Student: The target is a DUF971 domain-containing protein from the Terrabacteria group: MSPISEIVNPIGVELDETARVMRIRWDDGHLGEWRWTDLRRACPCALCAGEGNLPGVVTLETYLTPEQTTMERVKWIGRYALAPIWADGHDTGLFTYLRLREICQCAEHLPSTDDA

The starting design is a 79-residue minibinder: SRGRERFEYLLRNEPLFARDMREFMEEVARDVPGMDEEEMREEFERQFRRFFGGFFFDDDDDEEFLRFAFEYFLDFLNQ

Modelled complex:
């Protein structure tokens, strides 16, 4: 699969507190969108998602507080990923740009090889 | 630690990072013979910032990431 994600870099991020979404403008012209609550549930860190024989503490049924789902800022990890910084202090989850493109909630459907 | 977890997660889950990190470590390994560990750390960090850009090093969590990356490099040298 040709890696558009290897070439695609974020050039801007917006945290919309009213809509409670993160938006990323990508250098290929697409505008990505993700709900904060959905990103927190998809957090891939060992505590939230689990690792090995340890189950994660965040499931589809786990109540998440407002502080756990309020995104205060993001930290760029080079051209590879970003880490949300949540109001409850959680910041160990990394979302690769490939993963973010796969789970985008924008109005467009964006397959991994989108030519749009 | 956050830096360690982030570094290991990228290696496991971002093939581009895994490839870039291997290429980077092979390049640094050619430049460090004869250096003591502190000299190697300084050279590794200088080249890391050049190779990966400055985006990694704007707060204390990035310093932890870089420190673990250097420990990973030391293990690479001992293979």
């Amino acid at each position: 699969m040709s890696p558009i994600s290897e070439i695609v870099n974020p050039i801007g991020v917006e945290l919309d507190e009213t809509a409670r979404v993160m938006r990323i403008r990508w250098d290929d012209g697409h505008l990505g969108e993700w709900r904060w609550t959905d990103l927190r549930r998809a957090c891939p860190c060992a505590l939230c998602a689990g690792e090995g024989n340890l189950p994660g503490v965040v499931t589809l049924e786990t109540y998440l507080t407002p502080e756990q789902t309020t995104m205060e800022r993001v930290k760029w990890i080079g051209r590879y990923a970003l880490a949300p910084i949540w109001a409850d202090g959680h910041d160990t989850g990394l979302f690769t740009y490939l993963r973010l493109r796969e789970i985008c909630q924008c109005a467009e459907h964006l397959p991994s090889t989108d030519d749009a | 630690s956050r830096g360690r977890e982030r570094f290991e997660y990228l290696l496991r889950n971002e093939p581009l990072f895994a490839r870039d990190m291997r290429e980077f470590m092979e390049e640094v390994a050619r430049d460090v013979p004869g250096m003591d560990e502190e000299e190697m750390r300084e050279e590794f960090e200088r080249q890391f910032r050049r190779f990966f850009g400055g985006f990694f090093f704007d707060d204390d969590d990035d310093e932890e990431f870089l420190r673990f990356a250097f420990e990973y490099f030391l293990d690479f040298l001992n293979q």

How does it sit?

Tutor: Every structure and outcome here is computed, with no experimental support. The binder's first helix lies against target Pro44, Asp91, Thr92 and Leu94. Binder Phe17, Asp20 and Phe52 gather around target Tyr80, while binder Asp58, Asp59 and Asp62 pair with target Lys75.

Student: Binder Leu16, in a loop, touches target Arg79 and Tyr80. Say we change leucine 16 to isoleucine. Gain, loss or no real change?

Tutor: No real predicted change. Isoleucine meets target Ile4 and Ile7 instead, perhaps an even trade. The starting design remains our baseline.

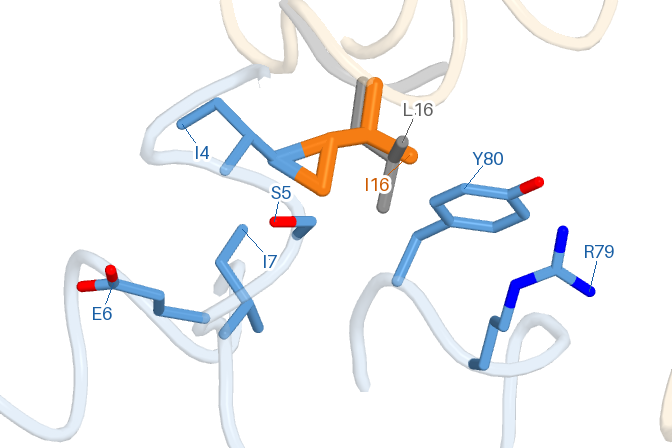
Leucine 16 (gray) to isoleucine (orange), with target residues including Ile4, Ile7, Arg79 and Tyr80 in blue. These views use one predicted model apiece and draw its polar contacts as dashes; a bond that most other predictions lack is treated as absent in the text.

Student: Binder Glu5 hydrogen-bonds to target Ala46's backbone, and binder Glu14 touches target Tyr80. Do glutamate 5 to methionine and glutamate 14 to serine leave binding intact?

Tutor: Yes, essentially untouched in the prediction. Methionine finds no steady partner, serine grazes target Tyr80 and Thr96, and binder Tyr9 gains a possibly compensating hydrogen bond to target Leu94's backbone. Neither substitution is kept.

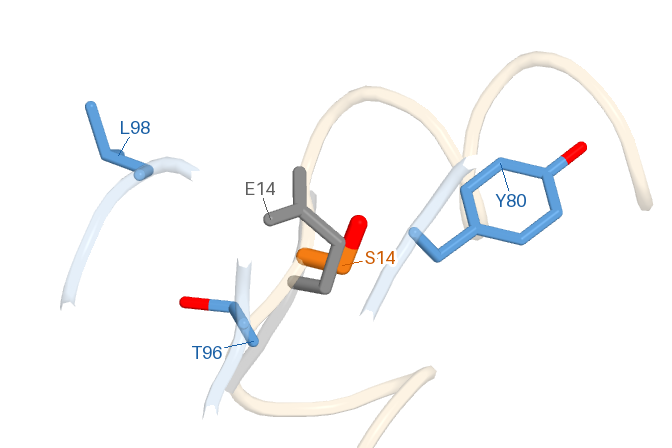
Glutamate 14 to serine, near target Tyr80, Thr96 and Leu98.

Student: What would you anticipate from glutamate 5 to threonine, at that same first-helix position?

Tutor: Essentially no predicted change, so the baseline stays. The bond to target Ala46 goes and seems dispensable. Binder Asp20 also loses its salt bridge.

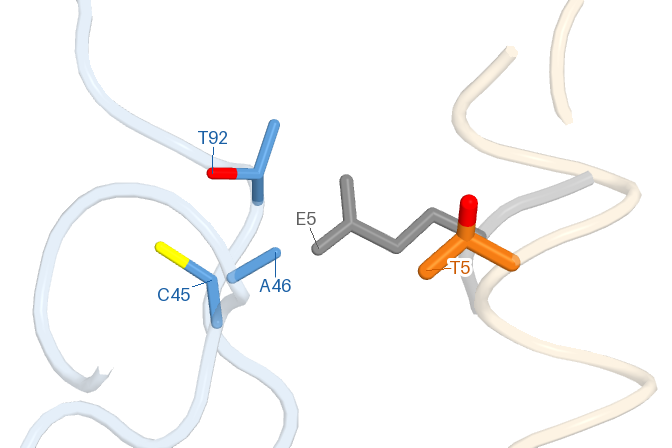
Glutamate 5 to threonine, near target Cys45, Ala46 and Thr92.

Student: Binder loop residue Asp59 pairs with target Lys75. Is aspartate 59 to glutamine better, worse or a tie?

Tutor: Far worse, as modelled, with no reliable placement on the target. The negative charge probably matters, though glutamine is also longer.

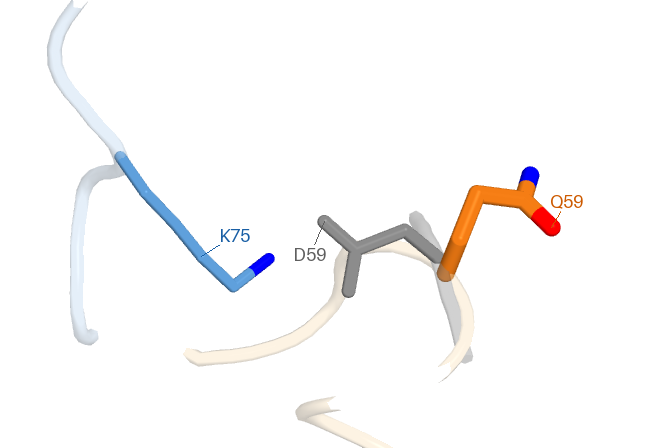
Aspartate 59 to glutamine, overlaid on the baseline pose beside target Lys75.

Student: Binder Arg2 salt-bridges to target Asp91 and touches Thr92, while binder Phe17 meets target Tyr80. Do arginine 2 to histidine and phenylalanine 17 to valine improve on the baseline?

Tutor: No, predicted binding declines, and the pose is uncertain. Losing either the charge pair or the aromatic packing could be responsible.

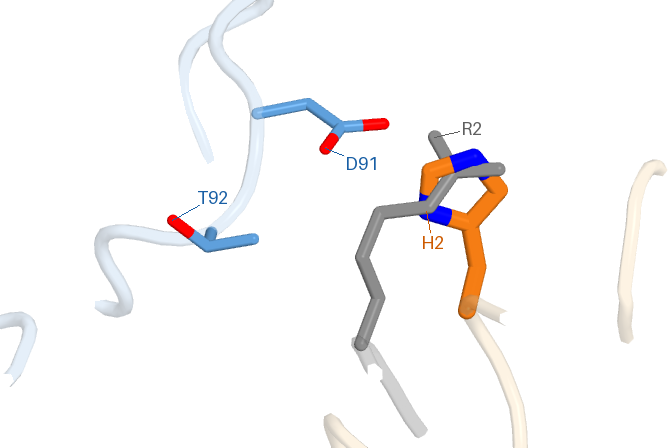
Arginine 2 to histidine, near target Asp91 and Thr92.

Student: In the binder's second helix, Asp20 pairs with target Arg79 and hydrogen-bonds to target Tyr80. Gain or loss from aspartate 20 to tyrosine?

Tutor: A large predicted loss, without a dependable pose. A bulky neutral ring presumably cannot replace that compact carboxylate.

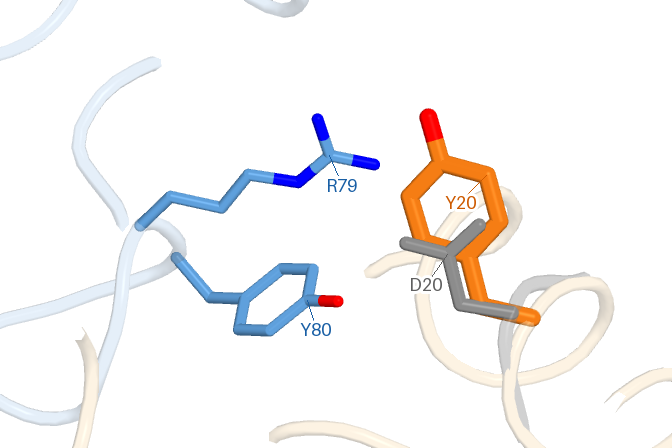
Aspartate 20 to tyrosine, overlaid on the baseline pose beside target Arg79 and Tyr80.

Student: Binder Leu16 rests against target Arg79 and Tyr80, while binder loop residue Gly54 has no steady partner. Does binding survive leucine 16 to tyrosine with glycine 54 to histidine?

Tutor: It is predicted to suffer badly, and no clear arrangement emerges. Crowding or lost glycine flexibility might explain it.

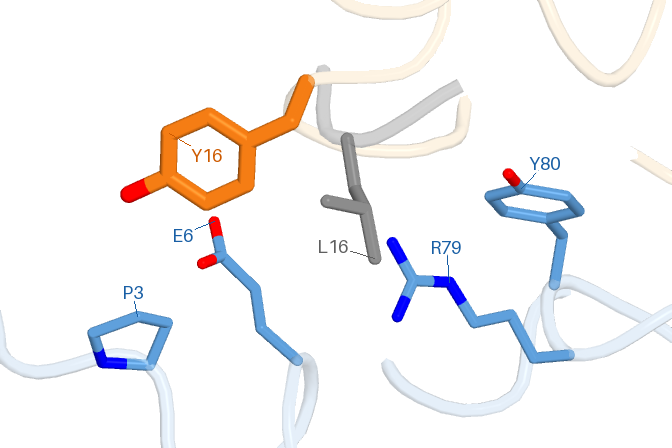
Leucine 16 to tyrosine, overlaid on the baseline pose near target Pro3, Glu6, Arg79 and Tyr80.

Student: Binder Tyr9 lies against target Pro44 and Leu94. What do you expect from tyrosine 9 to leucine?

Tutor: A predicted decline, with the placement unresolved. The broad ring may cover this hydrophobic patch better.

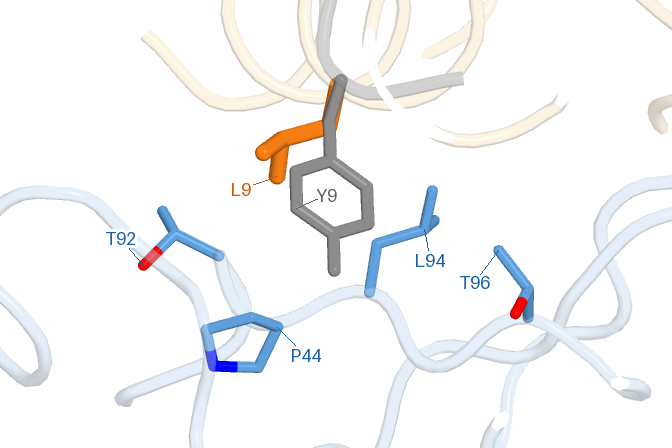
Tyrosine 9 to leucine, near target Pro44 and Leu94.

Student: Binder Glu5 bonds to target Ala46, and Phe52, in the binder's third helix, touches target Tyr80. How would you tag glutamate 5 to methionine with phenylalanine 52 to methionine?

Tutor: Better by prediction, and both enter the baseline. Binder Met5 touches target Thr92. Binder Met52 fits against target Ile77, Gly78 and Tyr80, with a backbone-to-backbone hydrogen bond to Arg79. Binder Phe51 also bonds to that arginine, and binder Phe65 reaches target Ile77. Flexibility at 52 may let the backbones approach, but neither substitution is isolated.

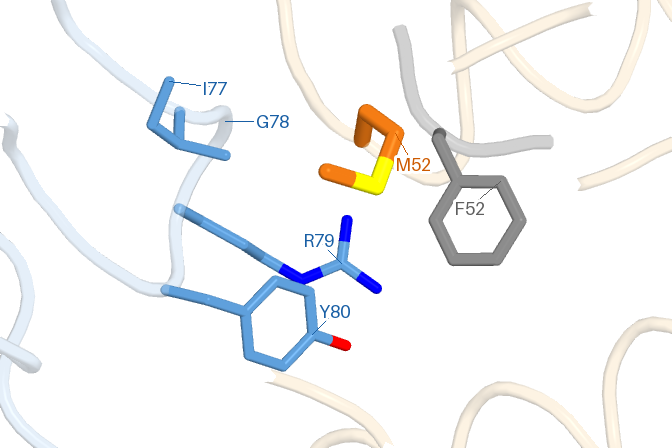
Phenylalanine 52 to methionine, beside target Ile77 through Tyr80.

Student: Binder Arg6 now touches target Lys75 and Leu94 and bonds to Asp91's backbone, while binder Phe51 has that backbone bond to target Arg79. Do arginine 6 to lysine and phenylalanine 51 to tryptophan beat the baseline?

Tutor: No, modelled binding declines. Lysine keeps target Asp91 and Leu94, and tryptophan hydrogen-bonds to target Tyr80. However, binder positions 51 and 52 lose their bonds to target Arg79, a plausible cost.

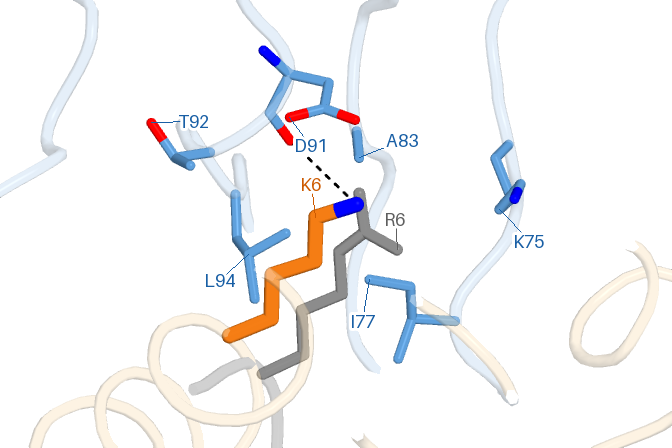
Arginine 6 to lysine, near target Lys75, Asp91 and Leu94.

Student: Leu10, in the binder's first helix, contacts target Tyr80 and Leu94. Say we change leucine 10 to tyrosine. Gain, loss or neither?

Tutor: A large computed loss, with no convincing pose. The site may be too tight for the ring.

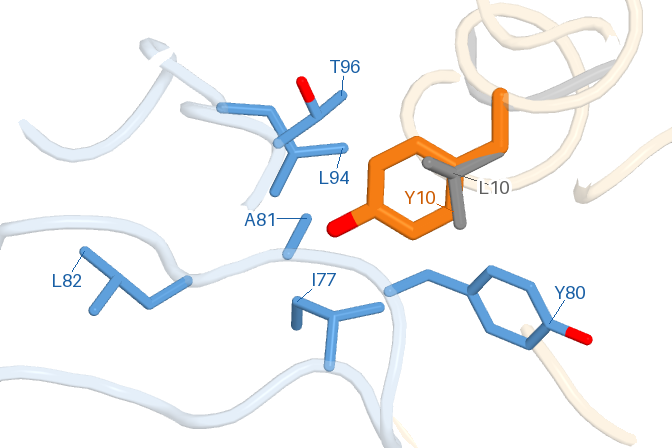
Leucine 10 to tyrosine, overlaid on the baseline pose near target Tyr80 and Leu94.

Student: Binder Met52 covers target Ile77, Gly78 and Tyr80. Does methionine 52 to valine leave binding intact?

Tutor: No, it impairs predicted binding. The backbone bond to target Arg79 survives but the packing disappears, probably because valine is too short.

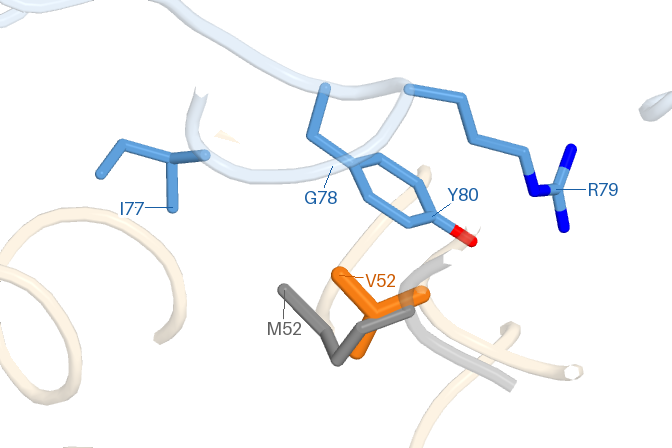
Methionine 52 to valine, beside target Ile77 through Tyr80.

Student: Binder Leu10 meets target Tyr80 and Leu94, and binder Phe51 bonds to target Arg79. What follows from leucine 10 to aspartate with phenylalanine 51 to histidine?

Tutor: A steep predicted decline, leaving the pose in doubt. Burying a charge at 10 is a likely cost, though histidine may contribute.

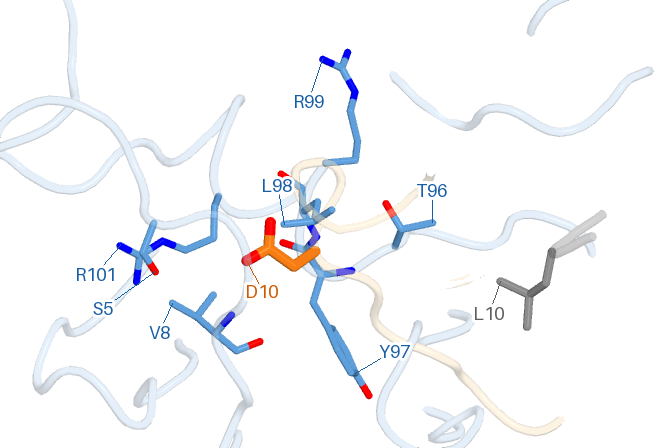
Leucine 10 to aspartate, overlaid on the baseline pose with target Ser5, Val8 and Thr96 through Arg99.

Student: Binder Arg6 touches target Leu94 and the likewise positive Lys75. Better, worse or tie for arginine 6 to tyrosine?

Tutor: Better, as computed, and it joins the baseline. Tyrosine still bonds to target Asp91's backbone and nestles among target Lys75, Ile77, Ala83 and Leu94. Broader packing and relief of repulsion probably both help.

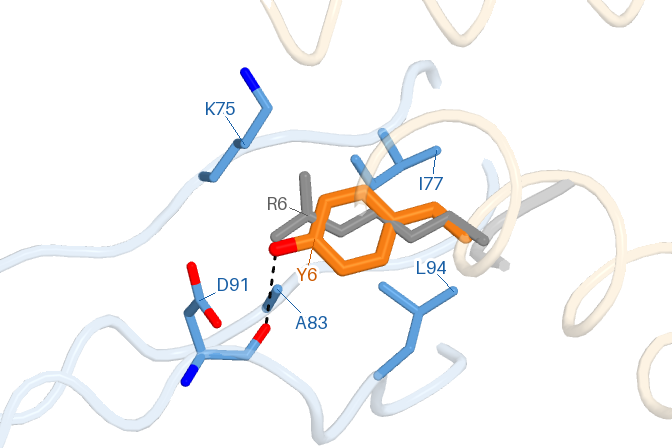
Arginine 6 to tyrosine, among target Lys75, Ile77, Ala83, Asp91 and Leu94.

Student: Does leucine 10 to lysine, facing target Tyr80 and Leu94, improve on that baseline?

Tutor: No, predicted binding falls sharply, with no trustworthy placement. A charge seems poorly suited to this hydrophobic spot.

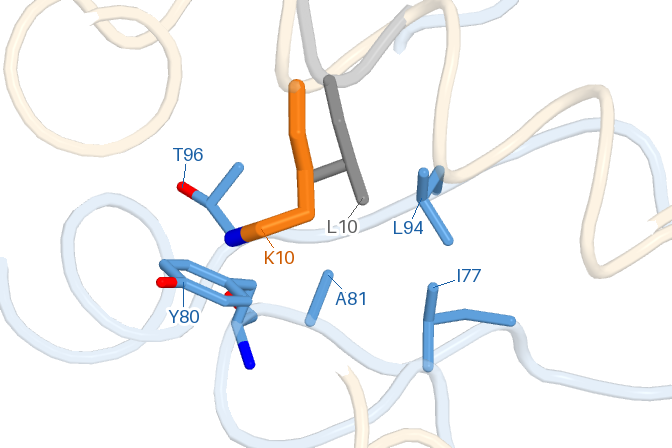
Leucine 10 to lysine, overlaid on the baseline pose near target Ile77, Tyr80 and Leu94.

Student: And leucine 10 to glutamine, uncharged, against the same partners? Gain or loss?

Tutor: A large predicted loss, again without a settled pose. Even neutral polarity appears unwelcome.

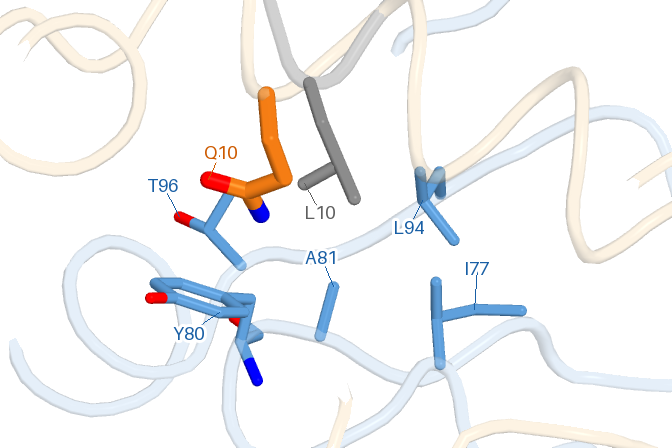
Leucine 10 to glutamine, overlaid on the baseline pose near target Ile77, Tyr80 and Leu94.

Student: Binder loop residue Glu14 now touches target Thr96. Does glutamate 14 to histidine preserve binding?

Tutor: Yes, and predicted binding improves, so it is kept. Histidine contacts target Tyr80 and Thr96, and binder Pro15 reaches target Leu98. The ring may seat the loop more snugly.

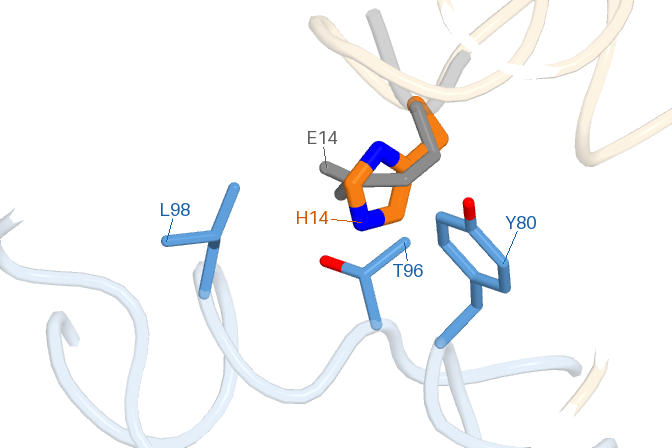
Glutamate 14 to histidine, near target Tyr80, Thr96 and Leu98.

Student: Binder Asp20 still holds target Arg79 and Tyr80. What would you anticipate from aspartate 20 to tryptophan?

Tutor: A large modelled decline. Tryptophan lies against target Pro3, Ile7 and Tyr80 but loses the salt bridge and hydrogen bond. As with tyrosine, bulk seems a poor substitute.

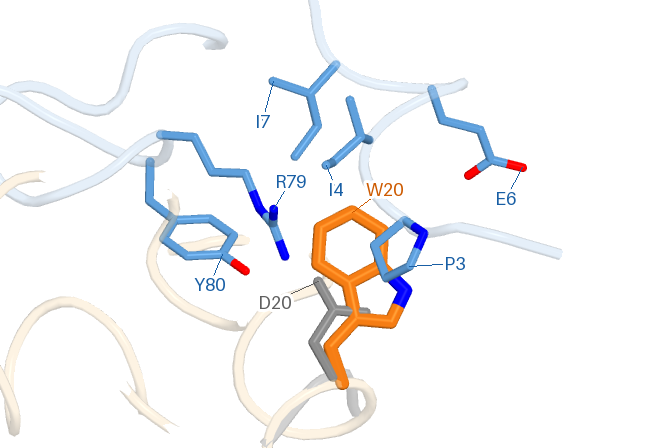
Aspartate 20 to tryptophan, near target Pro3, Ile7, Arg79 and Tyr80.

Student: Binder Leu10 and His14 share target Tyr80 and touch target Leu94 and Thr96, respectively. How would you tag leucine 10 to methionine with histidine 14 to tyrosine?

Tutor: Worse, by prediction. Methionine adds target Ile77, while tyrosine bonds to target Leu94's backbone but leaves Tyr80, and binder Pro15 loses target Leu98. The loop may fit less well, though either substitution could be responsible.

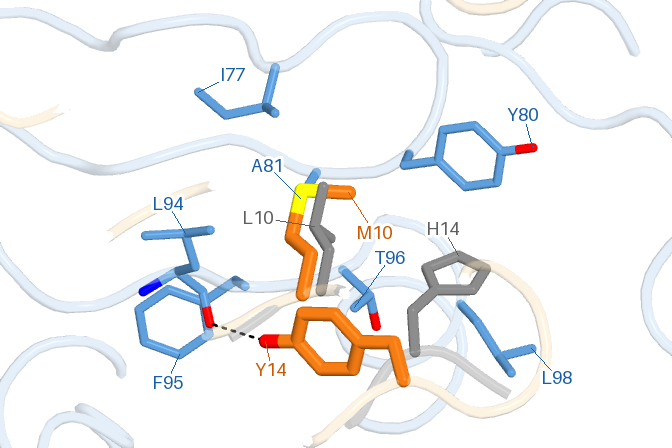
Leucine 10 to methionine and histidine 14 to tyrosine, near target Ile77, Tyr80, Leu94, Thr96 and Leu98.

Student: Which design is best overall?

Tutor: The one carrying Met5, Tyr6, His14 and Met52. Its predicted binding is far better than the starting design's, with moderate confidence in the interface: SRGRMYFEYLLRNHPLFARDMREFMEEVARDVPGMDEEEMREEFERQFRRFMGGFFFDDDDDEEFLRFAFEYFLDFLNQ

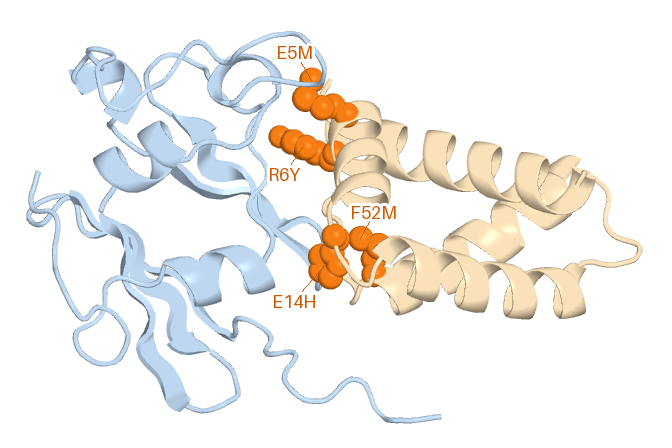
The final complex, with the target pale blue, the binder pale orange and substituted side chains as orange spheres.

Student: What does this target want from a binder?

Tutor: The predictions favor close packing around target Ile77, Tyr80 and Leu94. On the binder, that means tyrosines at 6 and 9, leucine at 10, histidine at 14 and a long, flexible methionine at 52, with backbone bonds from 51 and 52 to target Arg79. Around that patch they favor complementary charges: binder Asp20 for target Arg79, binder Asp59 for target Lys75 and, less certainly, binder Arg2 for target Asp91. Binder position 5 is tolerant. They disfavor polar, charged or aromatic side chains at 10, large rings at 20, smaller side chains at 9 and 52, and losing the acid at 59.